# Designing a minibinder against a PadR-family transcription regulator

How does a small protein hold on to a surface that is partly greasy, partly bare backbone and partly charged? That is the problem posed by this site on a PadR N-terminal domain-containing transcription regulator from Bacillota. Proline, tyrosine and aliphatic side chains sit among glycines, with both acidic and basic residues nearby.

The target sequence is: MPREQFQNLTEPMYYILISLIEERCGVDIMASVEEISKGRVKVGPGTLYALLGRFEKEGIIRETEVVGRKRSYIITNKGLEILKDEYNRLILLVEDGKSFLGGYNNGIGK

The starting design is a helical minibinder of 73 residues: GKTEAEKMLEILKEAKGENFKKAMDFDGDAIDNSPEFRKEVADLLRKKGYDVTPENLDADKLEEVVEEILKKQ

In silico complex, binder last:
């Protein structure tokens, strides 16, 4: 759960918020998460409903339209800032690890 | 751990008023559009003694059964 300054998103949370850059209903969110993650991340309906509820309560997403039983959501400006901050954090982690794990020759004694 | 169907039922049993309608709409949409989830929910409800199969389960049937469960509490 995000705190005011820093809260790392779990992997499902990250992909759910990415999927909600565009308006989507719950079933479409599940499909989008699986597609974007290339099958690595699956979120079930019970888990998704709980996470959407938490995101909505925190102002990270908002409900847009209800058509029949389909409730649609979209990310808010607050949510987008949280998502961008997490994206940048992940970039820094990758860059910090690159010279140790990427197989690069840094030229020092190698 | 808990299956997605078990999580669904727990949420529905605790939901009140508008939250119940919202949860039921969400789960009903999932039932209508996810055969895998529909089977999981049908299996759970049949295990609890309700006359439900993946073939007869839809959002309306889910709501009917859940309301029966809630009346027993």
């Amino acid at each position: 759960m995000p705190r005011e300054q820093f809260q790392n998103l779990t992997e499902p949370m990250y992909y759910i918020l990415i999927s909600l850059i565009e308006e989507r209903c719950g079933v479409d969110i599940m499909a989008s998460v699986e597609e974007i993650s290339k099958g690595r991340v699956k979120v079930g309906p019970g888990t998704l409903y709980a996470l959407l509820g938490r995101f909505e309560k925190e102002g990270i997403i908002r409900e847009t339209e209800v058509v029949g039983r389909k409730r649609s959501y979209i990310i808010t400006n607050k949510g987008l800032e949280i998502l961008k901050d997490e994206y940048n954090r992940l970039i820094l982690l990758v860059e910090d690890g690159k010279s140790f794990l990427g197989g690069y020759n840094n030229g020092i004694g190698k | 751990g808990k299956t997605e169907a078990e999580k669904m039922l727990e949420i529905l049993k605790e939901a009140k008023g508008e939250n119940f309608k919202k949860a039921m709409d969400f789960d009903g949409d999932a039932i209508d559009n996810s055969p895998e989830f529909r089977k999981e929910v049908a299996d759970l409800l049949r295990k609890k003694g309700y006359d439900v199969t993946p073939e007869n389960l839809d959002a309306d049937k889910l709501e009917e059964v859940v309301e029966e469960i809630l009346k027993k509490q």

A script chooses the substitutions, and each variant is built on and compared with the working design, the best one so far. All structures and outcomes are computed rather than measured, with changes in binding reflecting how a structure prediction model rates each interface.

1. What do E4Q and E63L do together? Binder E4, in helix 1, lies against target G44 and P45 and hydrogen bonds to the backbone of G46 and T47 and to the T47 side chain. The binder's E63, in helix 4, has no steady target contact. The variant is a far poorer predicted binder, and the model cannot place it reliably. Glutamate's charge may suit the backbone NH groups at the start of this target helix, though E63L could also be responsible.

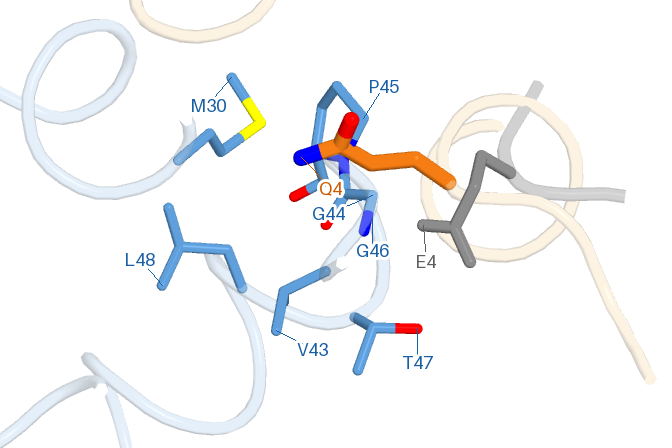
E4Q, overlaid on the earlier pose, with the old side chain in gray, the new one in orange and target residues, including G44, P45, G46 and T47, in blue. Here and below, any dashes link polar atoms that lie close in one sampled model; the description keeps to bonds found in a majority of the models.

2. How does the design respond to D29E with F37M? Binder D29, in helix 2, touches target K70, while F37, in helix 3, rests on target P45. Computed binding goes down sharply, leaving no dependable pose. Methionine may cover the proline less well than a flat ring does, but the two effects cannot be separated here.

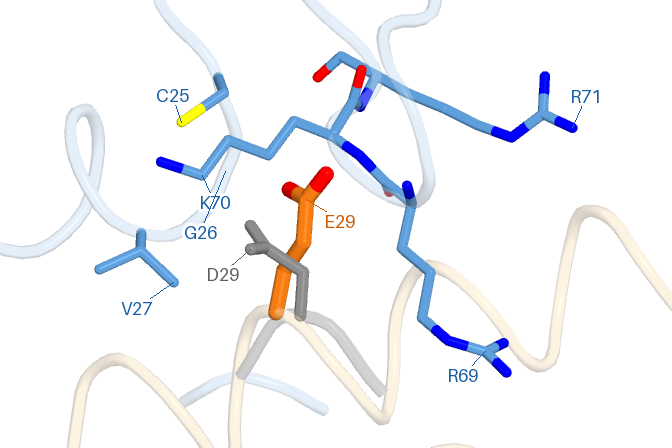
D29E, overlaid on the earlier pose, near target V27, R69 and K70.

3. What happens with I11F alone? Binder I11, in helix 1, sits against target Y49. The variant underperforms badly in silico, and its placement is uncertain. With no contacts to inspect, one can only infer that a large, rigid ring fits poorly in the space isoleucine fills.

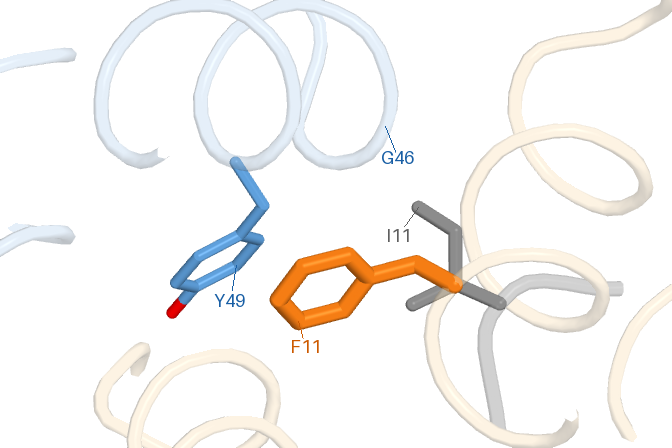
I11F beside target G46 and Y49.

4. What comes of pairing E4R with K22Y? Binder E4 hydrogen bonds to target G46 and T47. Binder K22, in helix 2, forms salt bridges with target E56 and E63 and leans on R71. This variant is much less likely to bind, by the model, which finds no convincing arrangement. Arginine cannot accept glutamate's hydrogen bonds and tyrosine lacks lysine's charge, so either could explain the loss.

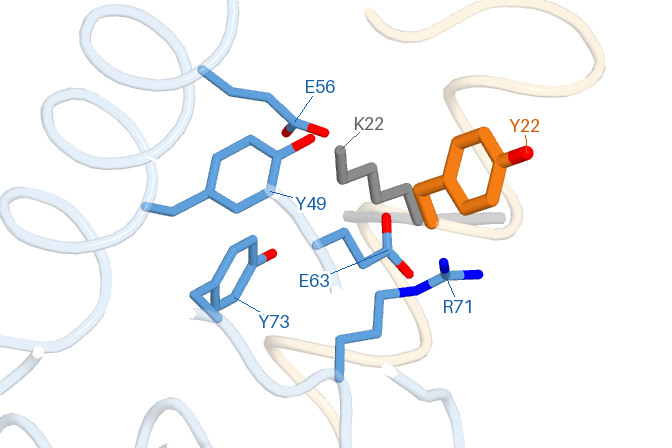
K22Y, overlaid on the earlier pose, among target Y49, E56, E63 and R71.

5. Does A59P make a difference? Binder A59, in helix 4, touches target R69. The modelled interface deteriorates severely, and no trustworthy pose remains. Proline restricts the backbone and lacks an amide hydrogen, so it may distort the stretch where the binder's neighboring D60 pairs with that arginine.

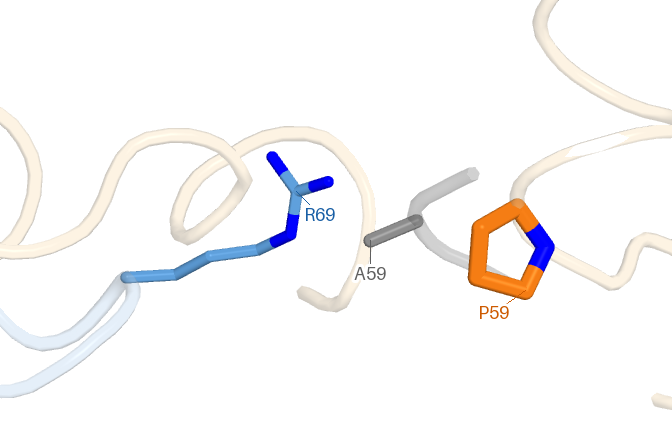
A59P, overlaid on the earlier pose, next to target R69.

6. What about D29E combined with N33K? Both positions are in binder helix 2, where D29 meets target K70 and N33 meets target V27. Computed binding goes up, and this becomes the working design. The longer E29 reaches target V27 and R69 as well as K70. Binder K33 still touches target V27 and adds a salt bridge to D28, despite sitting near the positive K70. Binder K22 also picks up target Y49, and binder F26 picks up V27. Extra reach and a new charge pair plausibly help, though neither substitution is tested alone.

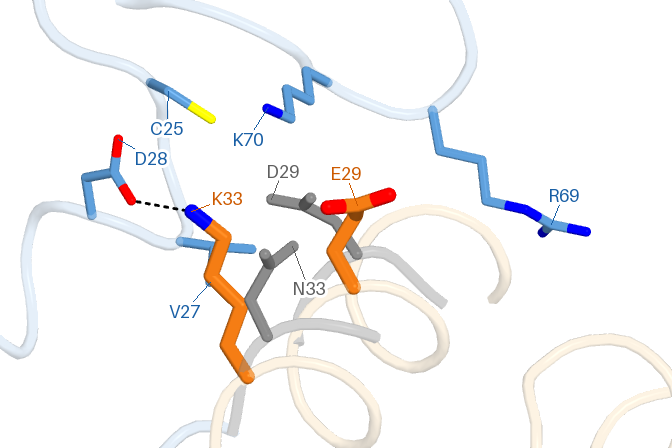
D29E and N33K with target V27, D28, R69 and K70.

7. How do K7M and K22I fare? Binder K7, in helix 1, touches target G46 and hydrogen bonds to T47. Binder K22 bridges to target E56 and E63 while lying against Y49 and R71. The result is a much poorer predicted binder with no settled position on the target. Both replacements are nonpolar, so the loss of the lysines' polar interactions is a likely cause.

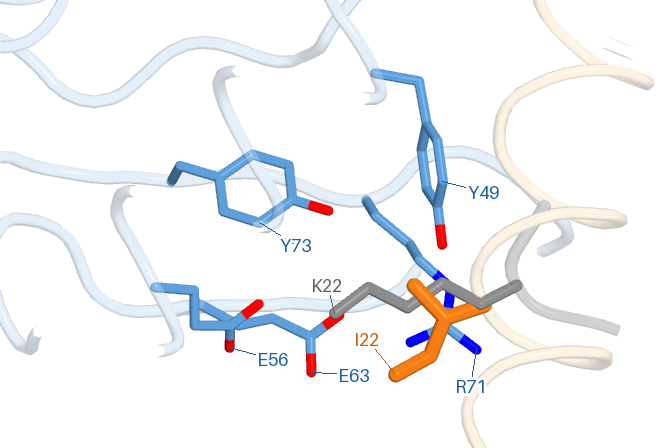
K22I with target Y49, E56, E63 and R71.

8. What is the effect of D25L plus R38K? Binder D25, in helix 2, currently touches target R69 and forms a salt bridge with R71, while binder R38, in helix 3, has no lasting contact. The variant underperforms heavily in silico, and its pose is unresolved. Removing an acid beside two arginines may be costly, although R38K could matter through the binder's own fold.

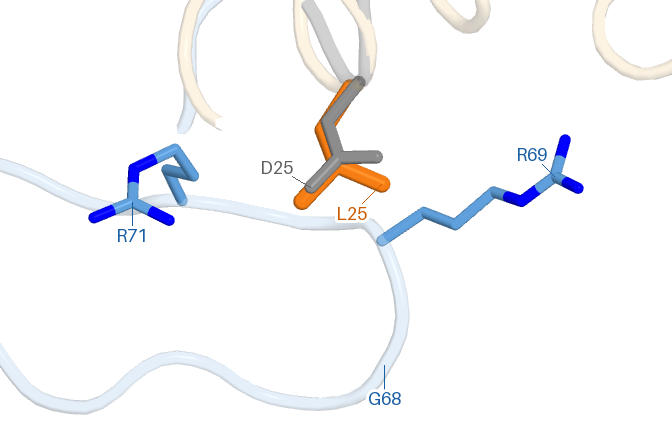
D25L near target G68, R69 and R71.

9. Where do N19D and P54E take the design? Binder N19, in helix 2, only grazes target Y49, and binder P54 lies in a loop without steady target contact. The variant is a better predicted binder, and both substitutions are carried forward. D19 still only brushes the tyrosine, E54 finds no regular partner, and binder F26 loses touch with target G26. These contacts do not explain the gain.

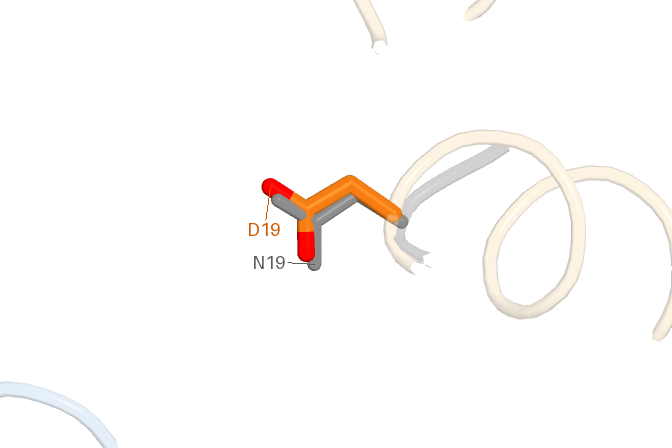
N19D, with no target residue close enough to be drawn.

10. What follows from M8L with F26M? Binder M8, in helix 1, touches target G46 and Y49, while F26, in helix 2, nestles among target V27, P45, L48 and Y49. Computed binding goes down steeply, and the model is unsure where the binder sits. A flexible methionine may fill this nonpolar patch less well than a ring, but M8L may share the blame.

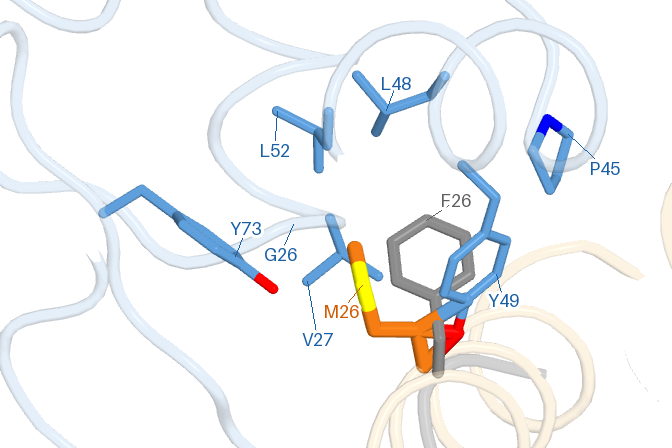
F26M among target V27, P45, L48, Y49 and L52.

11. How does the pair E4Y and A59D perform? Binder E4 hydrogen bonds to target G46 and T47, and binder A59 rests against target R69. The variant is far less likely to bind, by the model, and adopts a different pose. Y4 has no steady contact, and D59 now touches target P45. Losing the glutamate's hydrogen bonds may release the original arrangement, though either substitution could drive the shift.

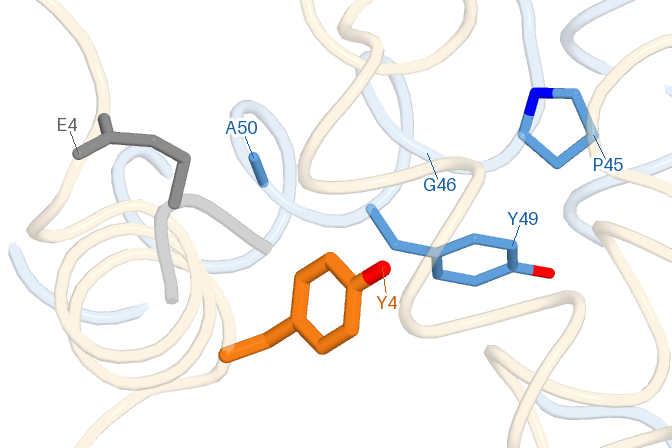
E4Y, with the old binder overlaid on the new pose, near target P45, G46, Y49 and A50.

12. What does D27F do by itself? Binder D27, in helix 2, makes no consistent contact with the target. The modelled interface improves, and the variant becomes the working design. F27 lies against target P45, G46 and Y49, and binder D25 gains a salt bridge with target R69. The ring probably suits this spot because proline, glycine and tyrosine offer a surface it can bury, with no positive charge to attract an aspartate.

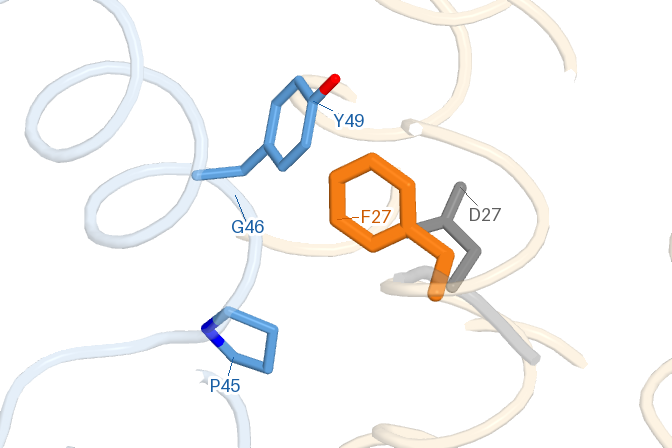
D27F with target P45, G46 and Y49.

13. What if E4D is combined with F27L? Binder E4 hydrogen bonds to the target's G46 and T47 backbone and T47 side chain, and binder F27 covers target P45, G46 and Y49. This is a far poorer predicted binder. D4 keeps the backbone bonds but loses the side-chain one, and L27 has no steady contact. Binder M8 gains contact with target G46 and Y49, while binder D25 loses its bridge to R69. Both replacements may simply have too little reach.

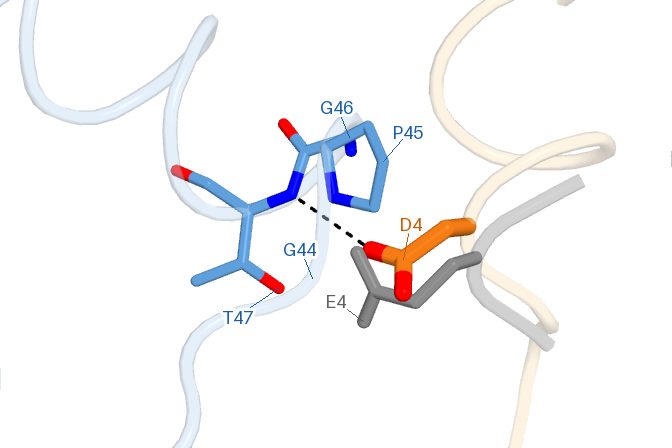
E4D beside target G44, P45, G46 and T47.

14. How do E4A and K7R work out? In binder helix 1, E4 touches target G44 and P45 and bonds to G46 and T47, while K7 touches G46 and bonds to T47. The modelled interface deteriorates greatly. A4 merely skims target P45, R7 retains only the T47 hydrogen bond, and binder A30 loses contact with P45. Alanine's inability to replace the glutamate's bonds is a plausible cause, though it is not isolated.

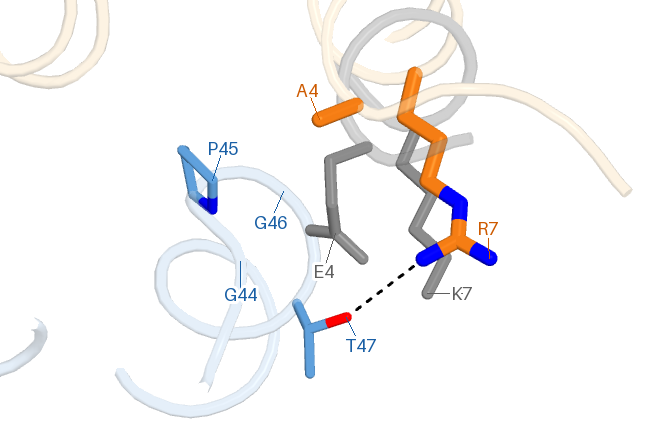
E4A and K7R with target G44, P45, G46 and T47.

15. What changes with F27Y and K33H? Binder F27 rests on target P45, G46 and Y49, and binder K33 touches target V27 and pairs with D28. The variant underperforms in silico. Y27 keeps the same partners, whereas H33 touches V27 without the salt bridge. Binder F26 and E29 also lose target V27, and binder D25 loses its bridge to R69. The missing charge pairs may explain the decline, but a cost from the tyrosine hydroxyl cannot be excluded.

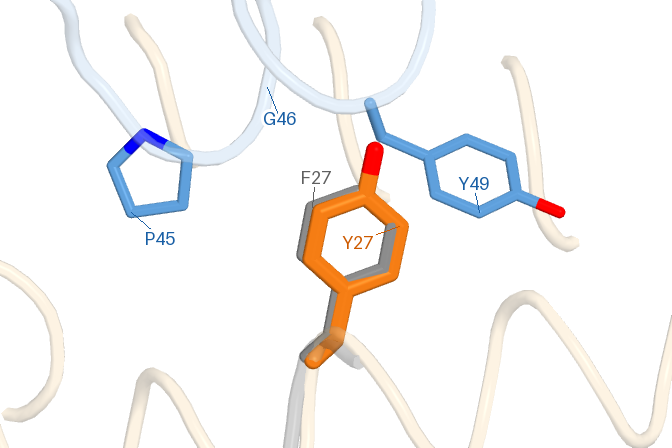
F27Y against target P45, G46 and Y49.

16. How does F37L alone compare? Binder F37 contacts target P45 from helix 3. Computed binding goes down. Leucine still reaches the proline, but binder A30 no longer does. The binder's E63 gains a salt bridge with target R69, and binder K33 is no longer close to target K70, yet these changes do not compensate. The larger ring probably supports packing around P45 better, which would also fit the earlier variant containing F37M.

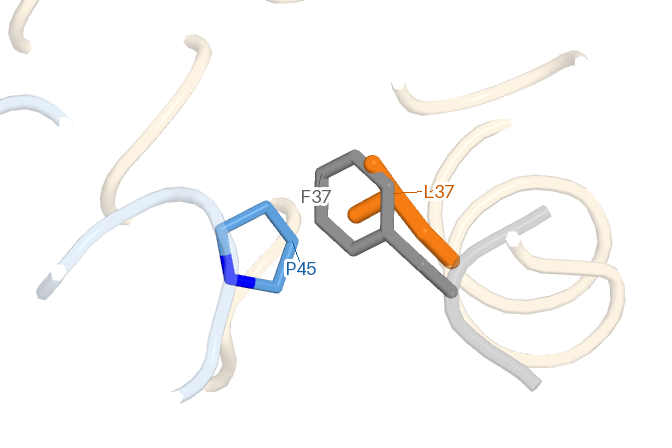
F37L next to target P45.

17. What does D25L do on its own? Binder D25 now lies against target R69 and forms a salt bridge with it. The variant is less likely to bind, by the model. L25 still touches R69 but cannot pair with its charge. Binder E29 and A59 lose contact with that arginine, and D60 loses its bridge to it. E29 instead pairs with target K70, close to the like-charged D28, and binder F26 regains target G26. The aspartate seems to hold R69 where several binder residues can use it.

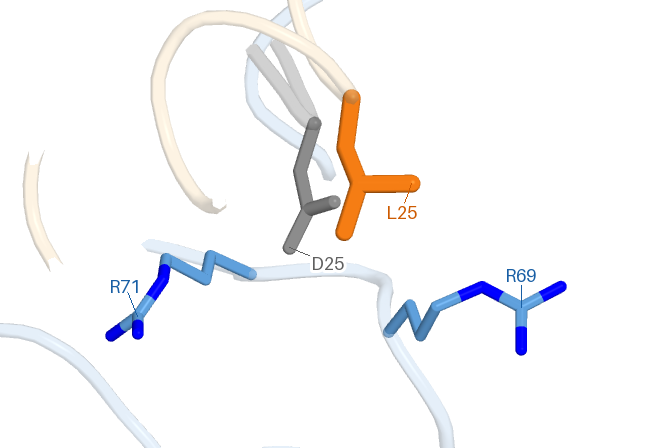
D25L with target R69 and R71.

The best design overall is variant 12, which carries N19D, D27F, D29E, N33K and P54E and is a far better predicted binder than the starting design.

Its sequence is: GKTEAEKMLEILKEAKGEDFKKAMDFFGEAIDKSPEFRKEVADLLRKKGYDVTEENLDADKLEEVVEEILKKQ

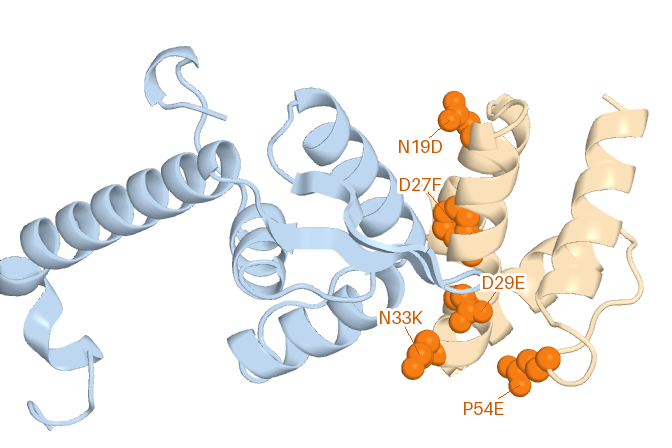
The whole final complex, with the target in pale blue, the binder in pale orange and the side chains that differ from the start as orange spheres.

Against this target, the predictions favor aromatic cover for the surface around P45 and Y49, supplied by binder F26, F27 and F37. The evidence is cleanest at positions 27 and 37, where single substitutions show phenylalanine outperforming aspartate and leucine, respectively, in silico. Smaller binder residues I11, A23 and A30 complete the patch, with the A23 backbone hydrogen bonding to target Y49.

Around that patch, the predictions favor matched polar partners. Binder E4 meets the backbone of target G46 and T47, and binder K7 bonds to T47. Lysines at binder positions 22 and 33 face the target's acids, E56 and E63 for the first and D28 for the second. Binder D25 and D60 pair with target R69, while E29 lies along target V27, R69 and K70. Of these polar positions only 25 is tested alone, so the others are less certain, although every variant that replaces E4 is a far poorer predicted binder.

The model disfavors phenylalanine at binder position 11, proline at 59 and leucine at 25 or 37. More broadly, it favors adding nonpolar contact where the target offers an uncharged surface, while keeping the charged side chains that already have partners.